# Fitting a nanobody to a MoaD/ThiS family protein

An aspartate on a helix, ringed by the backbone of a nanobody loop, marks this site on a bacterial MoaD/ThiS family protein.

Target: MARVKVKTFSVIRDALGADVVEVEVESPGTVGSVLDALLLKYGTALKEKIWDPEAGEMAPFLMRLNDEIIRSKFDMDRSIQDGDQIAIIFPIGGG

Starting nanobody: QVQLQESGGGLVQAGGSLRLSCAASGNFLRSNGMGWYRQAPGKEREFVAAIGLFGHTYYADSVKGRFTISRDNAKNTVYLQMNSLKPEDTAVYYCASDPKVYWGQGTQVTVSS

Co-folded model of the target and the binder:
Amino acid sequence: MARVKVKTFSVIRDALGADVVEVEVESPGTVGSVLDALLLKYGTALKEKIWDPEAGEMAPFLMRLNDEIIRSKFDMDRSIQDGDQIAIIFPIGGG
Amino acid sequence: QVQLQESGGGLVQAGGSLRLSCAASGNFLRSNGMGWYRQAPGKEREFVAAIGLFGHTYYADSVKGRFTISRDNAKNTVYLQMNSLKPEDTAVYYCASDPKVYWGQGTQVTVSS
Repeated sequence: MARVKVKTFSVIRDALGADVVEVEVESPGTVGSVLDALLLKYGTALKEKIWDPEAGEMAPFLMRLNDEIIRSKFDMDRSIQDGDQIAIIFPIGGG
Repeated sequence: QVQLQESGGGLVQAGGSLRLSCAASGNFLRSNGMGWYRQAPGKEREFVAAIGLFGHTYYADSVKGRFTISRDNAKNTVYLQMNSLKPEDTAVYYCASDPKVYWGQGTQVTVSS
């Protein structure tokens, strides 16, 4: 199992009710597996912020994996390790 | 307008296998994860397995190693392959969206000893 801290801001923080949450995922884990674990835990409130139901795809937002900026649509298969930190950066520009 | 329809339940001997299917309408699986839950008589509904929106799988400890959840996006269907079945697996099995807004009607699985 890998434990990942997820730092949230703004509307994501409000949806989750916390500034930081921790999730556990099976090893080897990916950014996608962390988001899936969050969706299983926080459900509709989180999905409404990160998913575009009409387009059937992720909303365009950024994340920070430790010190690296990654993209919601393209970097879901990025590997994660125990103790990694992800910040969800919800950009205004996509809508 | 989302409809979830389970199939594949039935009577099977202990040690046997069954494959459950959950057909979803429209493009549902492209926008939702899915899970399987079960309820035995006189018990609360319990989590069995889930496949997330991004394809990652999760299992209850009681089924880990015996059950495999999968999906076929082209057929808009989620499957639960159940191997090494035990009498304790006897229950009505439900598929549900993730988040758990929509539920199927359930399919009975009966494992005889």

Numbering is sequential along each chain, with no antibody scheme. The aspartate is target D36, and binder residues 53 to 56 of CDR2 all hydrogen-bond to it through their backbone. CDR1 meets target K47 and W51, while CDR3 lies by L40, G43 and T44.

Every structure and binding change here is computed, and none has been checked by measurement. Each design mutates the binder and is compared with the baseline, the best design so far.

## S31K and G52T

Do S31K and G52T bring about stronger binding than the baseline's?

Result: No, predicted binding weakens. In the baseline, binder S31 hydrogen-bonds to target K47 and W51, and binder G52 grazes target D36. The mutant cannot be placed reliably, so its contacts are unknown and neither mutation can be singled out.

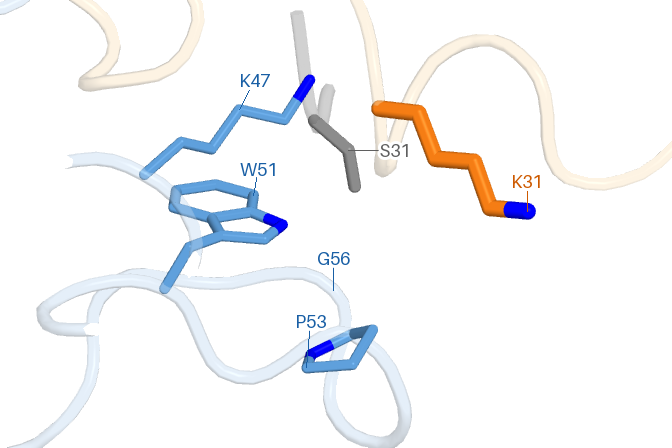
S31K near target K47, W51 and P53, with the old side chain gray, the new one orange and target residues blue. Here and below, any dashes link polar atoms that lie close in one sampled model; only those that persist from model to model count as bonds in the text.

## Y58F and P99D

Is binding impaired by Y58F and P99D?

Result: Not at all; it is predicted to be greatly enhanced. In CDR2, F58 gives up the tyrosine's hydrogen bonds to the backbone of target S33 and A37 but still rests on D36, A37 and L40. In CDR3, D99 keeps the proline's contact with target G43 and T44 and adds a hydrogen bond to T44. This design alone cannot divide the credit, and both mutations enter the baseline.

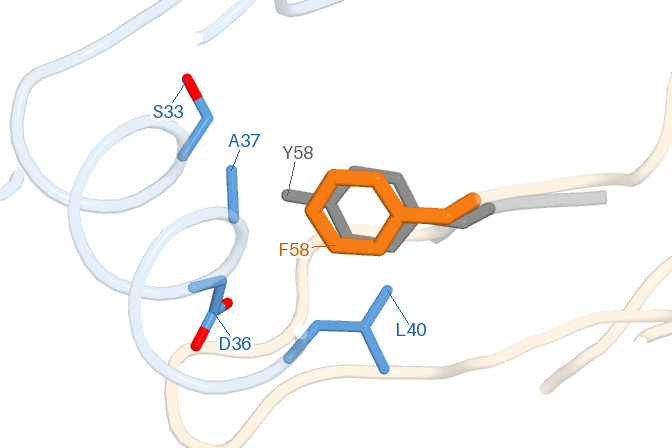
Y58F beside target S33, D36, A37 and L40.

## F58G and D99N

Is the variant with F58G and D99N worth synthesizing for tighter binding?

Result: No, it is predicted to bind far worse. Glycine removes the ring lying on the target helix, and asparagine removes the charge beside target T44. Losing the ring is a plausible cause, but the mutations come together and yield no trustworthy pose.

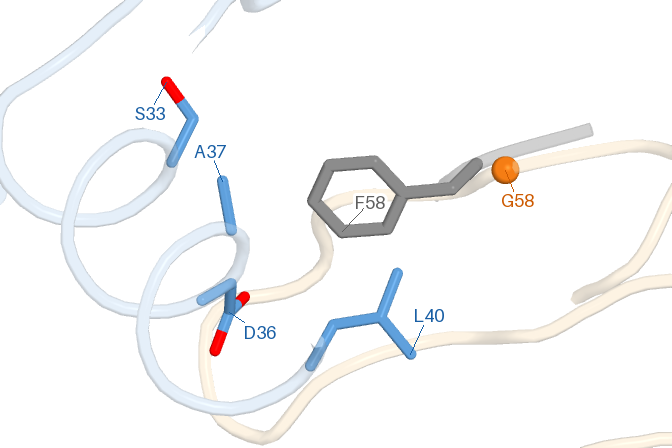
F58G beside target D36, A37 and L40.

## S31G and L53D

Could S31G and L53D cost the binder some of its grip?

Result: Yes, the predicted grip loosens. G31 keeps the backbone bond to target K47 but loses the serine's hydrogen bond and packing with W51. D53 still touches target W51, but loses the leucine's contact with L39 and puts a negative charge near D36. Binder D99 also leaves target G43. Lost contacts and charge repulsion could both contribute.

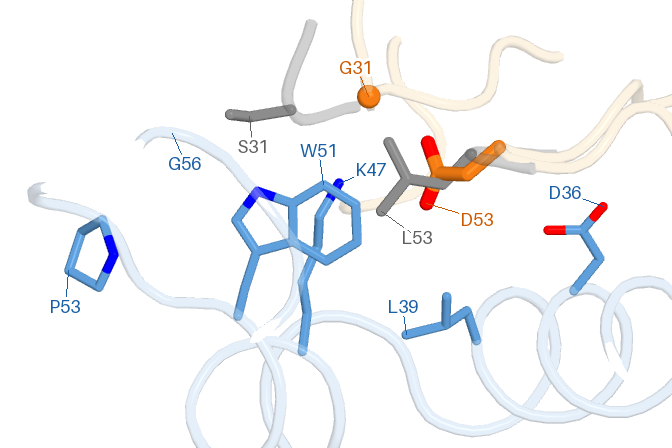
L53D and S31G among target D36, L39, K47 and W51.

## S31N

Does S31N compromise binding?

Result: It doesn't; it strengthens predicted binding. N31 keeps the hydrogen bonds to target K47 and W51. It trades packing on W51 for packing on target P53 and a hydrogen bond to that residue's backbone. The longer polar side chain seems to suit this loop, and N31 joins the baseline.

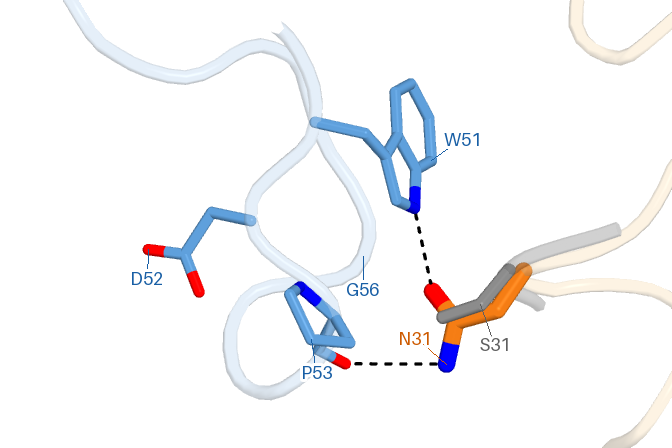
S31N beside target W51 and P53.

## F54E

Does F54E bring about stronger binding than the baseline's?

Result: No, predicted binding weakens sharply. Binder F54 covers a largely nonpolar patch formed by target G32, L35, D36, W51, M58 and M76. Glutamate reaches only G32 and D36, keeping the backbone bond to D36. A carboxylate probably fits poorly on a greasy surface next to another acid. In CDR1, R30 loses target A55 and G56, and N31 merely touches W51 instead of bonding to it.

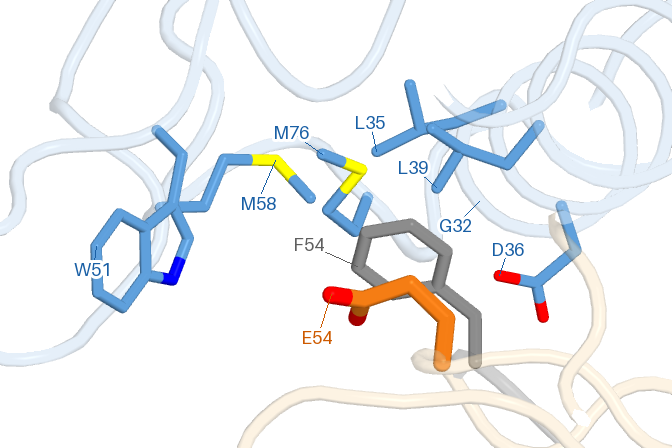
F54E among target G32, L35, D36, W51, M58 and M76.

## R30K

Is binding impaired by R30K?

Result: No, it is predicted to be preserved. This CDR1 residue still lies against target G56, while its hydrogen bond moves from the backbone of A55 to that of E54. Either long, positive side chain appears able to find a partner in the loop. The baseline keeps R30.

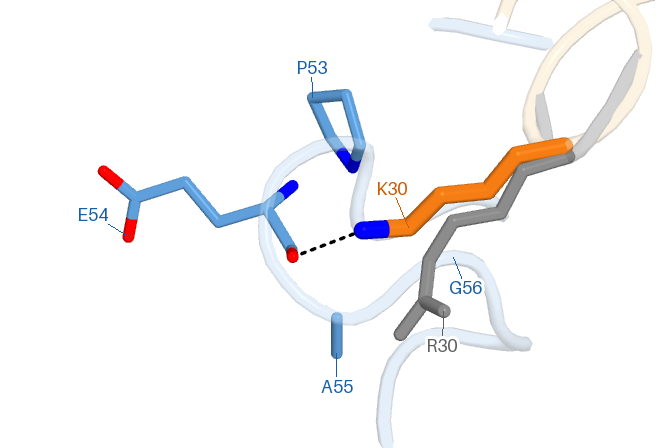
R30K beside target E54, A55 and G56.

## N31D

Is the N31D variant worth synthesizing for tighter binding?

Result: Probably not; predicted binding looks unchanged. D31 keeps the bonds to target K47 and W51 but lets go of P53. Binder R30 switches from the backbone of target A55 to that of P53, and several CDR2 contacts rearrange. Direct contact between position 31 and target P53 therefore seems dispensable. N31 stays.

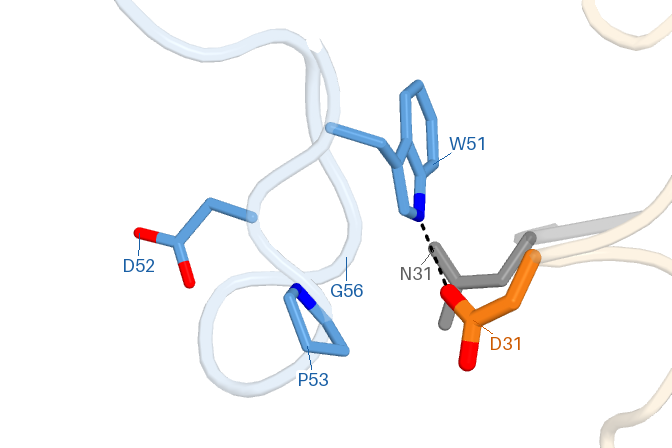
N31D beside target W51 and P53.

## V101L

Could V101L cost the binder some of its grip?

Result: No, the predicted grip stays as before. Valine and leucine alike only brush target T44, so this CDR3 position probably lies too near the edge for the swap to matter. V101 stays.

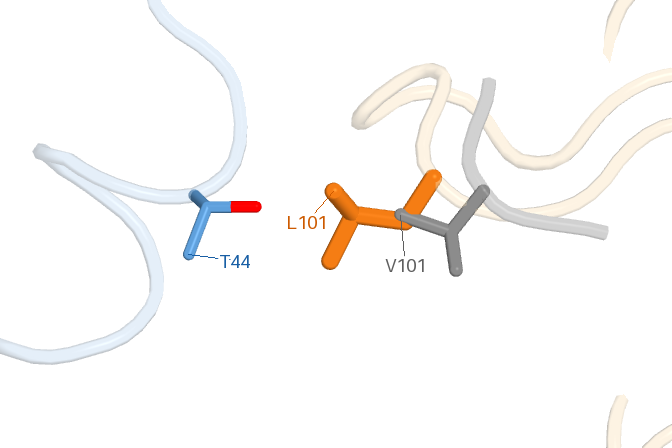
V101L near target T44.

## F54R

Does F54R compromise binding?

Result: Yes, predicted binding is badly compromised. R54 keeps the backbone bond to target D36 and touches D36, M58 and M76, but loses G32, L35 and W51. It forms no salt bridge with D36. Since glutamate also fares poorly, the patch appears to disfavor charge of either sign.

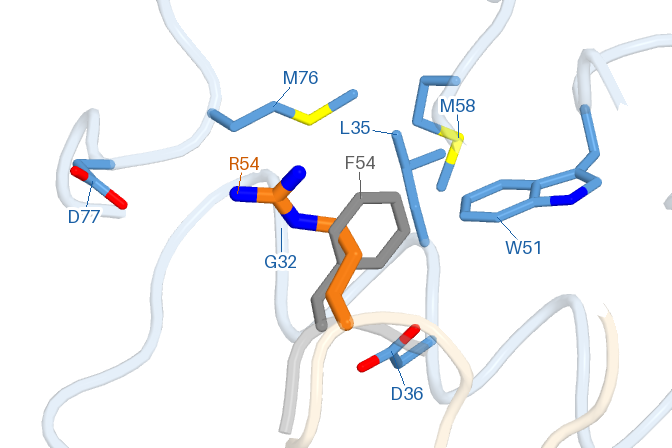
F54R among target L35, D36, W51, M58 and M76.

## N31F

Does N31F bring about stronger binding than the baseline's?

Result: No, predicted binding is far weaker. F31 keeps the backbone bond to target K47, but loses W51 and P53 and settles against G56. Binder R30 loses target A55 and G56, and binder F54 loses M76. The ring cannot make the asparagine's hydrogen bonds and may crowd its neighbor.

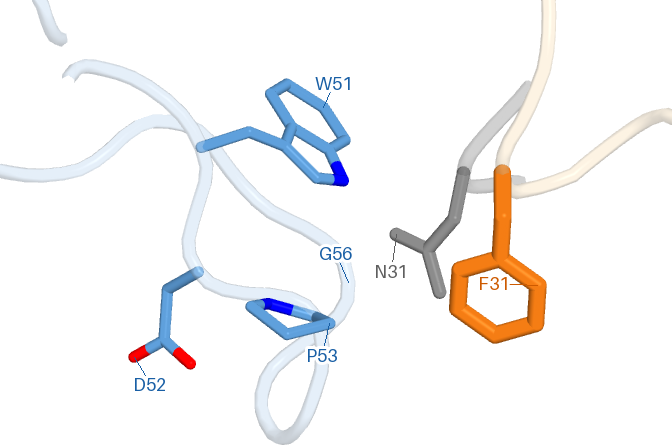
N31F beside target W51, P53 and G56.

## N31V

Is binding impaired by N31V?

Result: Yes, it is predicted to be severely impaired. V31 touches target W51 and keeps the backbone bond to K47, but the hydrogen bonds to W51 and P53 disappear, as does binder R30's bond to A55. Valine is small, so bulk alone is an unlikely explanation: position 31 seems to need a polar group.

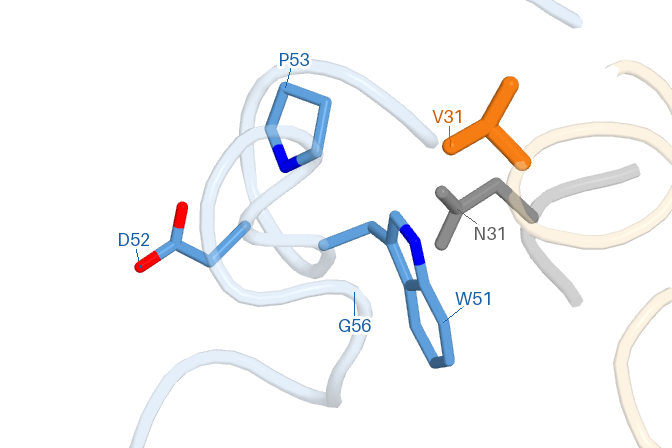
N31V beside target W51 and P53.

## G52R

Is the G52R variant worth synthesizing for tighter binding?

Result: No, it is predicted to bind much worse. Binder G52 barely reaches target D36, and the arginine mutant has no dependable pose. Although the charges are complementary, a large side chain may lack room here or distort CDR2. That would also fit the earlier design containing G52T.

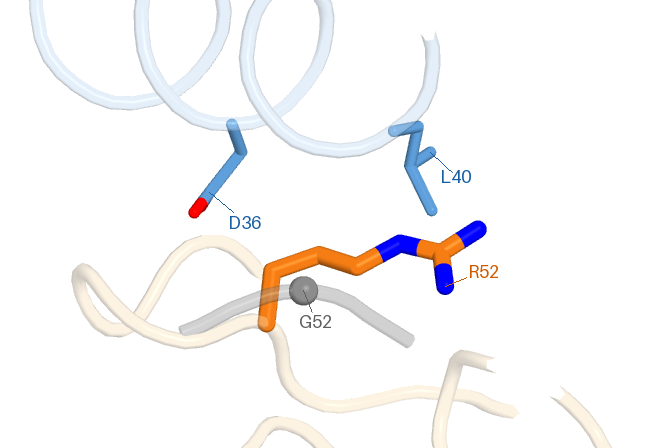
G52R near target D36 and L40.

## D99P

Could D99P cost the binder some of its grip?

Result: No, the predicted grip is about the same. The restored proline exchanges a hydrogen bond to target T44 for packing on G43 and T44. Binder L53 gains target L39 and binder D98 gains L40, while binder F54 loses G32. This suggests that Y58F supplied most of the earlier paired gain, perhaps because the helix surface suits a wholly nonpolar ring. The baseline keeps D99.

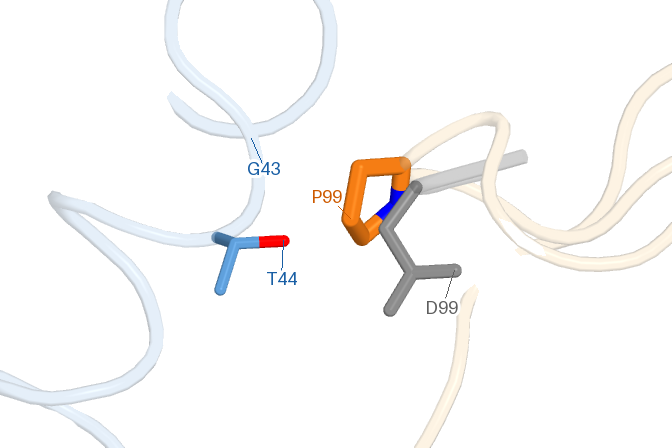
D99P beside target G43 and T44.

## N31S and F54Y

Do N31S and F54Y compromise binding?

Result: Yes, predicted binding is heavily compromised. S31 retains only the backbone bond to target K47, and binder R30 loses A55 and G56. Y54 keeps its hold on target G32, D36, M58 and M76 but loses L35 and W51. Serine has already ranked below asparagine, and a hydroxyl may sit poorly in the nonpolar patch, but the tyrosine's share is not isolated.

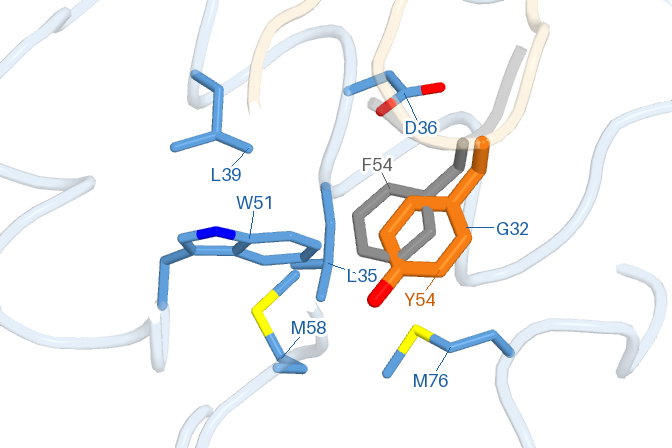
F54Y among target L35, D36, W51, M58 and M76.

## F54L

Does F54L bring about stronger binding than the baseline's?

Result: Yes, stronger binding is predicted. L54 keeps the backbone bond to target D36 and lies against G32, D36 and M58, giving up L35, W51 and M76. Those losses do not explain a gain. A smaller nonpolar side chain may let CDR2 settle better, since binder L53 now touches target K47 and binder H56 adds a hydrogen bond to D36. L54 enters the baseline.

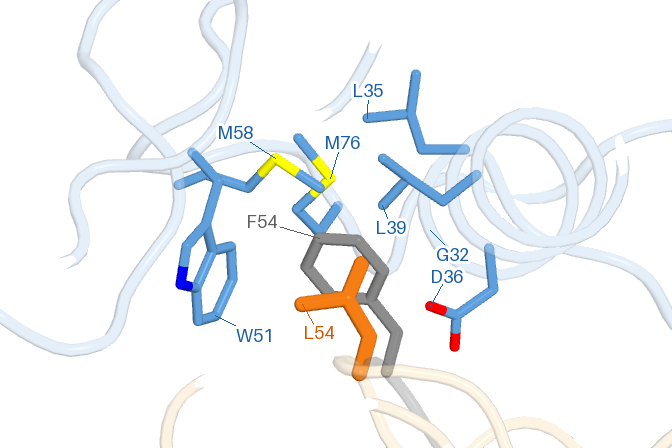
F54L among target G32, D36, W51 and M58.

## The final design

The best design carries S31N, F54L, Y58F and P99D. It is predicted to bind far better than the starting nanobody, with moderate confidence in the modelled interface.

Final nanobody: QVQLQESGGGLVQAGGSLRLSCAASGNFLRNNGMGWYRQAPGKEREFVAAIGLLGHTFYADSVKGRFTISRDNAKNTVYLQMNSLKPEDTAVYYCASDDKVYWGQGTQVTVSS

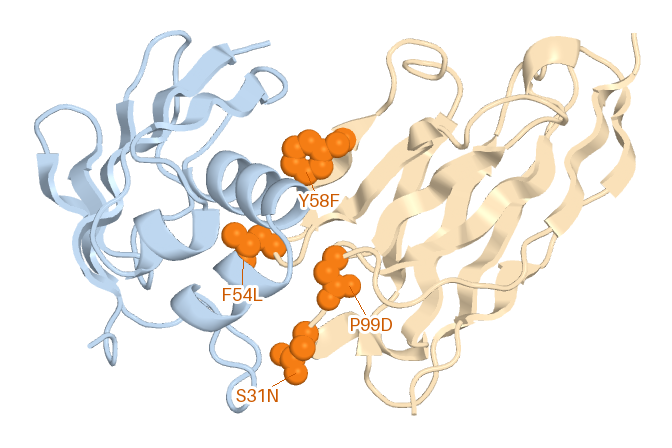
The final complex, with the target pale blue, the binder pale orange and side chains that differ from the start as orange spheres.

## What this target wants from a binder

The predictions favor a CDR2 whose backbone hydrogen-bonds to target D36, with nonpolar side chains around it. At binder position 54, leucine does best, ahead of phenylalanine. At 58, they favor phenylalanine against target A37 and L40. G52 and L53 are best kept, although 53 is changed only in a pair.

In CDR1, they favor asparagine or aspartate at 31, able to hydrogen-bond to target W51. Binder position 30 accepts arginine or lysine, and in CDR3, 99 accepts aspartate or proline and 101 valine or leucine. Binder N32 bonds to target K47 and binder K64 forms a salt bridge with E26, but neither is tested.

The predictions argue against charge at 54, a nonpolar side chain at 31 and bulk at 52. Paired mutations give more tentative warnings against an acid at 53, tyrosine at 54 and removing the ring at 58.